# Reading a binder interface on the AP complex sigma subunit

A surface that mixes oily and charged side chains poses a chemical problem: a binder must cover the hydrophobic groups while leaving the polar ones either partners or water. This site on the AP complex subunit sigma from Hamiltosporidium was such a surface, formed by a helix and its neighboring strands and loops. All structures and outcomes here came from computation, not from measurement.

Target sequence: MILKILGFNRKKEIRITRTYFKISIDDKTIIKEILLLKEPDKIIKKEKFTILFEKFASIILCFVVDNSENLFYISNAMNTFVIVLDKYFKRVCELNLIYSFDKVHYLLDNYICNGKVIETDEITILNKMNIFQEKILNEKY

Starting design, an 89-residue minibinder: MESREERRRRLRELRERALEKAREVYSPEGYEAEKRALENSYRLMEAALENGRRDRARSMVRMVEQIVEVIKLPEKDRATLAFLRAQLD

This is the structural model for those sequences.
Amino acid sequence: MILKILGFNRKKEIRITRTYFKISIDDKTIIKEILLLKEPDKIIKKEKFTILFEKFASIILCFVVDNSENLFYISNAMNTFVIVLDKYFKRVCELNLIYSFDKVHYLLDNYICNGKVIETDEITILNKMNIFQEKILNEKY
Amino acid sequence: MESREERRRRLRELRERALEKAREVYSPEGYEAEKRALENSYRLMEAALENGRRDRARSMVRMVEQIVEVIKLPEKDRATLAFLRAQLD
Repeated sequence: MILKILGFNRKKEIRITRTYFKISIDDKTIIKEILLLKEPDKIIKKEKFTILFEKFASIILCFVVDNSENLFYISNAMNTFVIVLDKYFKRVCELNLIYSFDKVHYLLDNYICNGKVIETDEITILNKMNIFQEKILNEKY
Repeated sequence: MESREERRRRLRELRERALEKAREVYSPEGYEAEKRALENSYRLMEAALENGRRDRARSMVRMVEQIVEVIKLPEKDRATLAFLRAQLD
């Protein structure tokens, strides 16, 4: 299970957030621990959960998962998110995450449901975003 | 400098070694999930390279390196990952 998703910048400002299940650690603590590591580390193992993190678009993306998860499966979900954002925004940047917050979170909802990955094909996810955007523009949502 | 095809071949070799190790660690059901996950990891790396994003491919290789430390792959497989990462720099 994916428990929580965070995206934050070096000033600790949150750009992406989803909580699927309650965890014993708060966002401020997660952010602090990741910023202390900085180096080549991408994984923090805890007693009850594991944190995977990596950098893109001048932010740090973090997935908090229970310890039963296949870490390759989770890393693929993280990479899929970044790849789709990058294709959608044509080289995603932090301003895209700020000004298109609703679209970014719509992307998460297209392939992650209740902490489970329900779609793994980045092209399918991207197509759903493009169709949804066209529908919104036509209906003025 | 190693060709793009030689780099892809070495990625496939690393995948096969990682799948052999995963077979030792996971149940038969877990092994198939591991195999699909690794296949998708390499597909995403190739997609990033084809999109001109060497930085993302490098980050993906580094993430795989961190994961294989958790499952304790043999040292020569870790060295192969380090070599592939260097080719993406």

The binder's second and third helices lay against a target helix bearing F72, N76 and I83, with the acidic D86 and E122 toward one end. Each variant was built on the best design so far, the incumbent, and compared with it. Every edit was in the binder.

## Helix 2 and the target's E122 and F72

The first variant combined R43K and N51F, both in helix 2. R43 had formed a salt bridge with the target's E122, while N51 only grazed the target's D86 and R91. Computationally, this binder bound unfavorably compared with the incumbent. The complex could not be modelled reliably, and neither edit could be blamed individually.

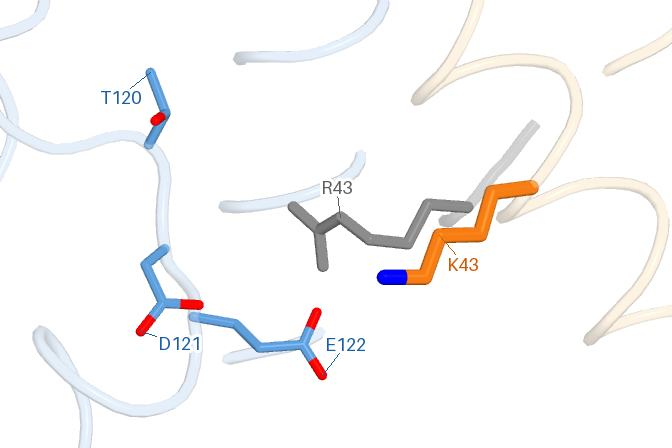
R43K beside the target's T120, D121 and E122, with the old side chain gray, the new one orange and target residues blue. Here and below, any dashes link polar atoms that lie close in one sampled model; the discussion ignores those that don't recur across predictions.

L38I altered a helix 2 leucine that rested against the target's F72. In this variant, predicted recognition of the target was far poorer, and no dependable binding geometry emerged. Isoleucine has the same mass as leucine but branches nearer the backbone, which may have hurt both its reach and its fit in the helix.

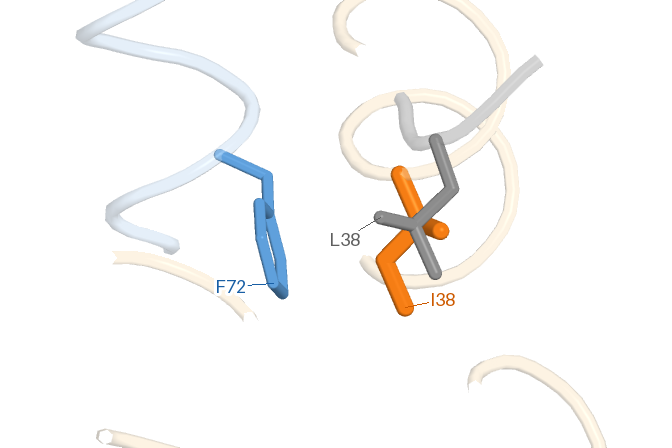
L38I near the target's F72, with the variant overlaid on the earlier pose.

## The hydrophobic middle of the interface

L44F and I67L came together. In helix 2, L44 had touched the target's N76 and I83; in helix 3, I67 had touched the target's L71 and F72. The prediction was a much poorer binder than the incumbent, with an uncertain placement. Both positions stayed hydrophobic, so shape may have been the difficulty at either or both.

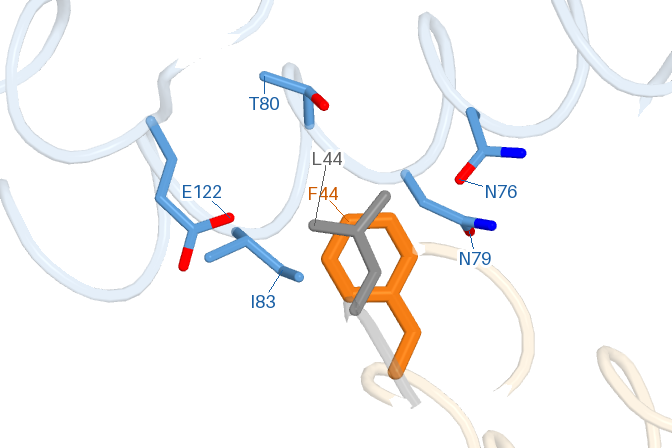
L44F among the target's N76, N79, T80, I83 and E122.

I67F put an aromatic ring in place of that same isoleucine against the target's L71 and F72. The variant was expected to bind far worse, and its position on the target was unresolved. Perhaps the ring could not be accommodated with the surrounding side chains as they then stood.

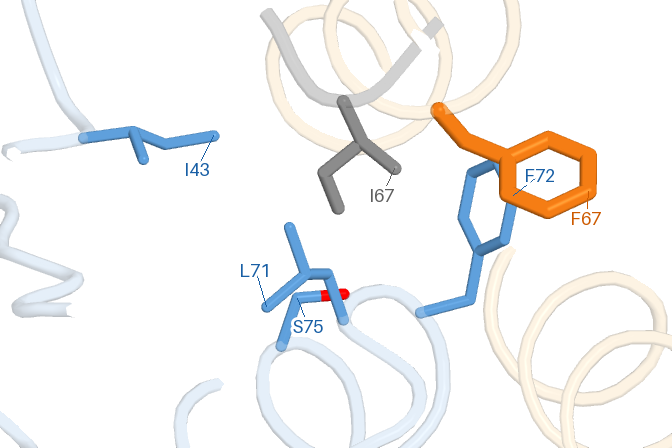
I67F superimposed on the earlier pose, near the target's I43, L71, F72 and S75.

## The charge opposite the target's E122

R43Y replaced the arginine paired with the target's E122. With this edit, the modelled complex seemed more loosely bound, and it had no trustworthy arrangement. Tyrosine can donate a hydrogen bond but has no positive charge, so losing the salt bridge was a plausible cost.

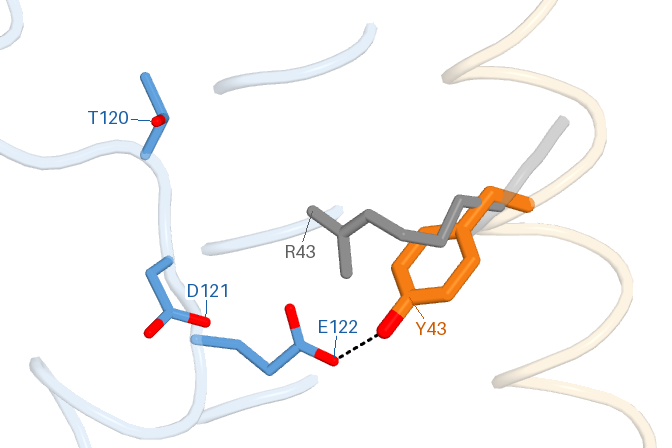
R43Y next to the target's T120, D121 and E122.

R43K was then made alone, again at the salt bridge to the target's E122. The computed binding compared unfavorably with the incumbent's, and the pose was again doubtful. Because lysine kept the charge, charge alone appeared insufficient. Arginine's longer reach and flat guanidinium group, well suited to a carboxylate, could account for both replacements falling short.

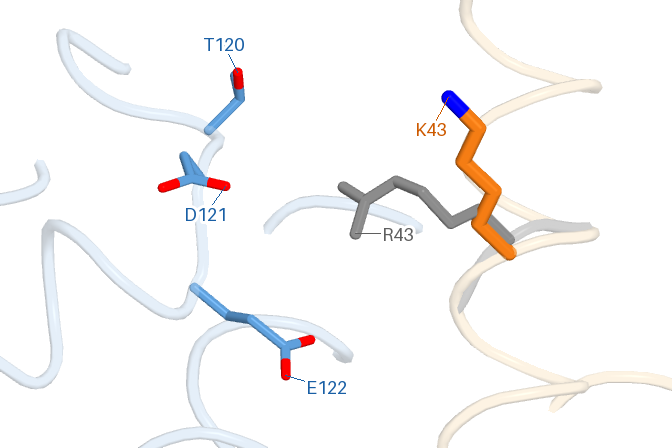
R43K alone, shown with the target's T120, D121 and E122.

## The target's loops and the margins of the site

Q66W changed a helix 3 glutamine that hydrogen-bonded to the backbone of the target's P40 and lay along its D41, K42 and I43. Recognition of the target was predicted to be much poorer, with no clear docking position. A rigid indole probably could not imitate a slender amide reaching toward a loop backbone.

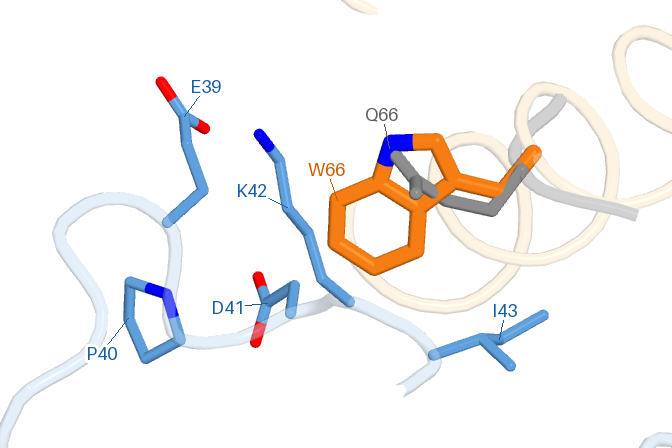
Q66W alongside the target's E39, P40, D41, K42 and I43.

E34P fell in helix 2, where the glutamate had hydrogen-bonded to the target's N70 and leaned on its F72. The model indicated a far weaker binder than the incumbent and gave no credible complex. Proline lacks both a polar side chain and a backbone NH, so it may have removed the bond and distorted the helix.

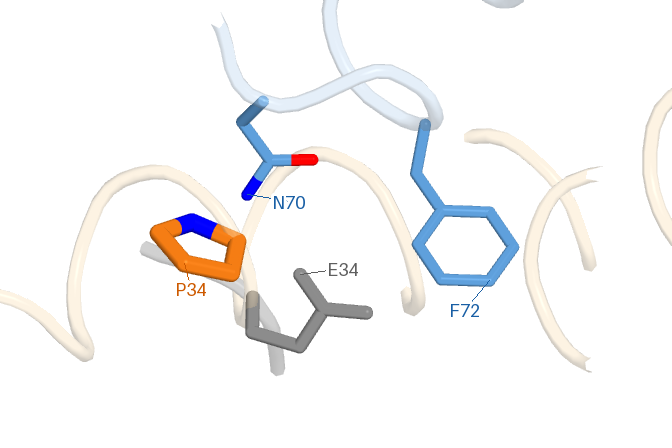
E34P with the target's N70 and F72, the variant laid over the earlier pose.

E34Y changed that same contact with the target's N70 and F72, and was paired with M63L in helix 3. M63 had packed against the target's K42, I43, L52 and M78. The variant was predicted to bind far worse, and could not be placed with confidence. A bulky ring or a branched replacement for flexible methionine might have crowded the interface, but their effects were inseparable.

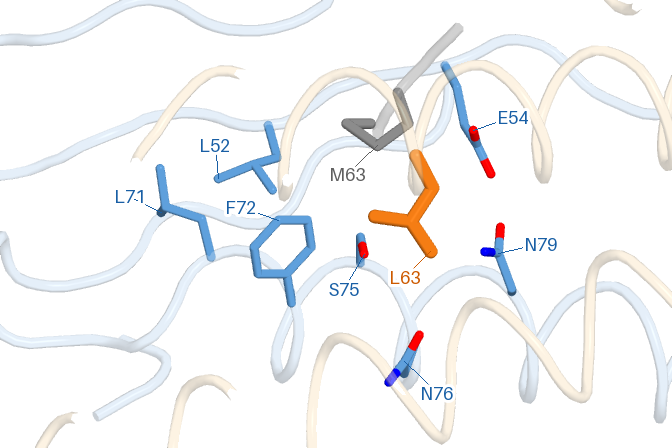
M63L overlaid on the earlier pose, among the target's L52, E54, L71, F72, S75, N76 and N79.

R53Q and I67T followed. R53, in a binder loop, had made a salt bridge with the target's D86 while lying near the like-charged R91 of the target; I67 had covered the target's L71 and F72. The computed complex seemed much more loosely bound, and its geometry was unreliable. Losing an ion pair, losing hydrophobic cover, or both may have outweighed any relief from repulsion.

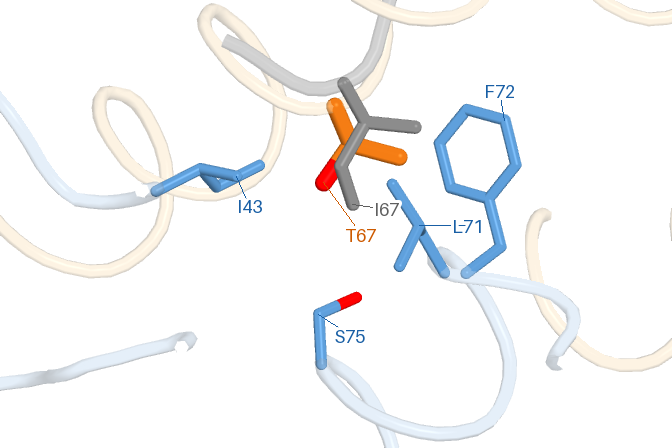
I67T facing the target's I43, L71, F72 and S75.

## Along helix 2, between the target's N70 and E122

A33K lengthened an alanine that barely reached the target's N70. Computationally, this binder bound far more favorably than the incumbent, and it took over that role.

K33 itself made no steady contact with the target. Elsewhere, the binder's R43 gained a hydrogen bond to the backbone of the target's T120, and its L44 gained packing against the target's T80 and E122. The binder's E34 and L38 lost their packing on the target's F72. The lysine may have acted indirectly on how the helix sat, but the contacts did not explain so large a gain.

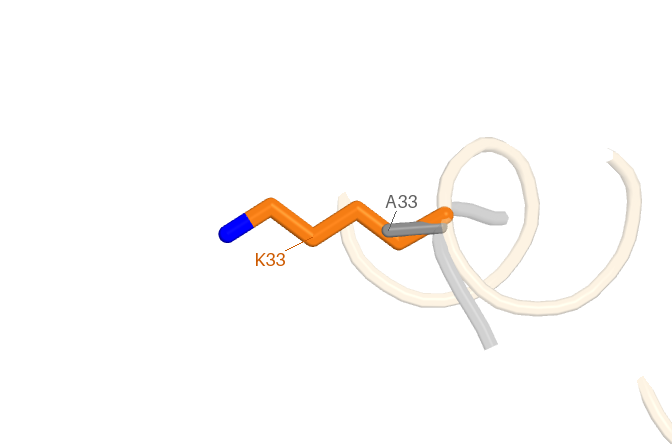
A33K, with no target residue close enough to be drawn.

L44Q, made with K33 in place, replaced a leucine now touching the target's N76, T80, I83 and E122. Predicted recognition of the target was poorer. Q44 hydrogen-bonded to the target's N79, T80 and E122 and still touched its I83. However, the binder's R43 lost its bond to the target's T120, and its R56 lost links to the target's E54 and K55. A buried amide must give up its water, and in this setting the new bonds perhaps did not repay that cost.

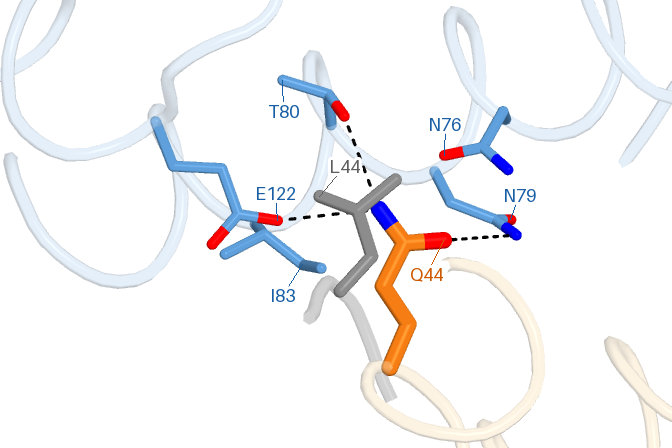
L44Q surrounded by the target's N76, N79, T80, I83 and E122.

G30Q added a side chain where helix 2 had made no steady target contact. The modelled result was a much poorer binder than the incumbent. Q30 only brushed the target's N70. The binder's E34 and A37 gained packing on the target's F72, but its L44 lost the target's T80 and E122, and its R56 lost a salt bridge to the target's E54. Glycine may have allowed a close approach that glutamine obstructed.

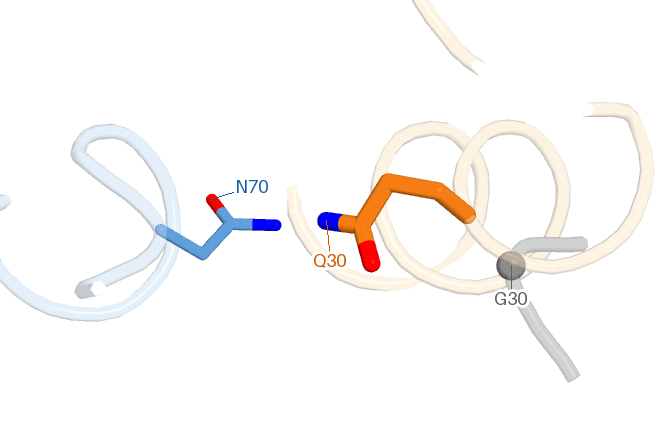
G30Q near the target's N70.

## Both flanks of the target's helix

E34S and M63S shortened two side chains. In the incumbent, E34 only skimmed the target's N70, and M63 packed against the target's K42, I43 and L52. The variant was predicted to bind better, and both edits were carried forward with A33K.

S34 hydrogen-bonded to the target's N70 and touched its F72, while S63 hydrogen-bonded to the target's E54. The binder's helix 1 joined in, with A18 and A22 against the target's F72, and the binder's Y26 reached the target's N70. Some helix 2 contacts with the target's N76 and T120 disappeared. Small polar side chains may have let the binder settle more closely around that phenylalanine, although neither serine was tested alone.

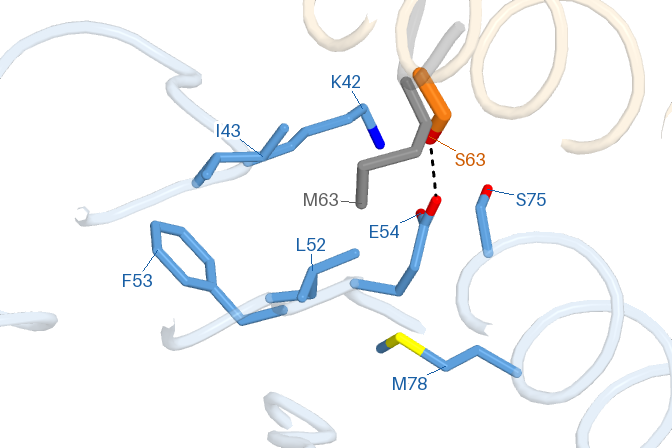
M63S amid the target's K42, I43, L52, F53, E54, S75 and M78.

L44Q and I67F were next combined on this background, where L44 touched the target's I83 and I67 touched its I43, L71 and F72. The modelled complex seemed about as tightly bound, and the incumbent was retained.

The binder shifted. Q44 hydrogen-bonded to the target's N76, T80 and E122, and F67 packed on the target's F72 alone. The binder's K33 formed a salt bridge with the target's E69, while its A18, A22 and Y26 lost their newly gained packing. Each edit had been unfavorable alone on an earlier design, so their cost apparently depended on the neighboring residues and the pose.

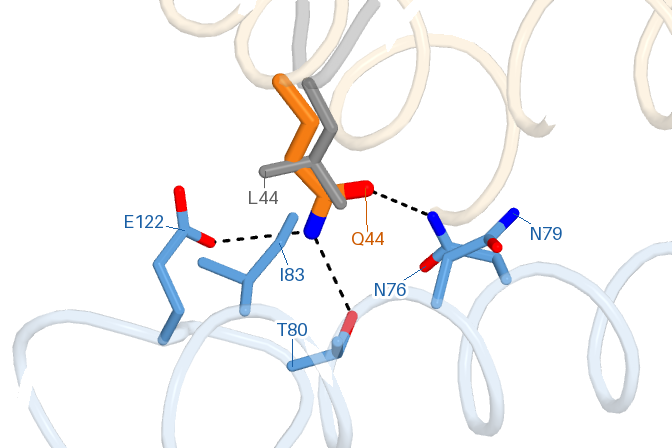
L44Q in the double variant, with the target's N76, N79, T80, I83 and E122.

L38A and A47R both lay in helix 2. L38 had packed on the target's F72, whereas A47 had no steady partner. In the computation, this binder bound far less favorably than the incumbent. R47 formed a salt bridge with the target's E122, but A38 made no steady contact, and the binder's S34 also lost the target's F72. An added ion pair perhaps could not offset uncovering the ring, though the arginine may have carried a cost of its own.

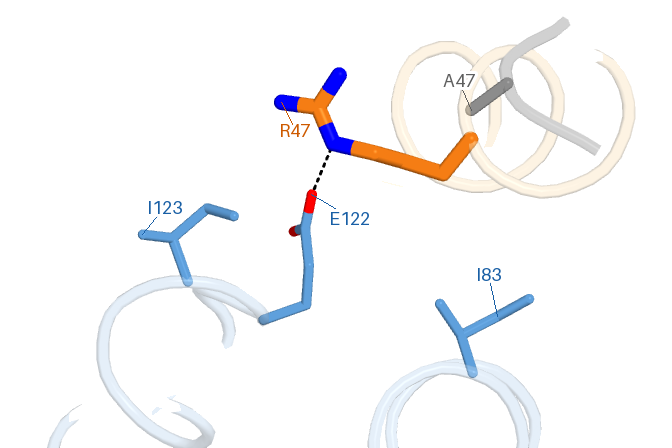
A47R beside the target's I83, E122 and I123.

## What the target asked of a binder

The best design carried A33K, E34S and M63S. It had a confidently modelled interface and was predicted to bind far better than the starting design.

Final sequence: MESREERRRRLRELRERALEKAREVYSPEGYEKSKRALENSYRLMEAALENGRRDRARSMVRSVEQIVEVIKLPEKDRATLAFLRAQLD

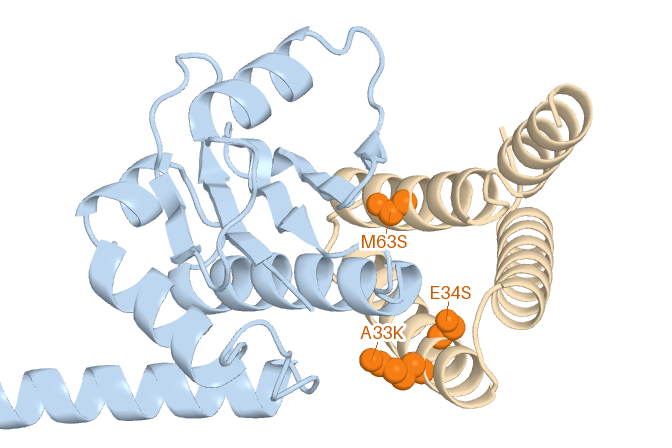
The whole final complex, with the target pale blue, the binder pale orange and side chains that differ from the start as orange spheres.

The predictions favored a snug, largely aliphatic enclosure for the target's F72, supplied by the binder's A18, A22, A37, L38, I67, V68 and I71. Leucine was preferred at binder position 38. Further along, the binder's L44 and M60 covered the target's I83. Glutamine at 44 and phenylalanine at 67 were tolerated only together, in a shifted pose on the serine-bearing design.

Around this core, the predictions favored specific polar side chains on the binder: arginine at 43 for the target's E122, glutamine at 66 for the target's P40 loop, and the serine pair at 34 and 63 for the target's N70 and E54. The binder's R53 remained paired with the target's D86, though its value was never isolated. Lysine at binder position 33 brought a large predicted gain without an evident direct cause.

The predictions argued against proline at binder position 34, tryptophan at 66, and glutamine in place of the glycine at 30. They also cautioned against trusting conservative swaps such as L38I and R43K, or assuming that a new hydrogen bond or salt bridge would improve the interface as a whole.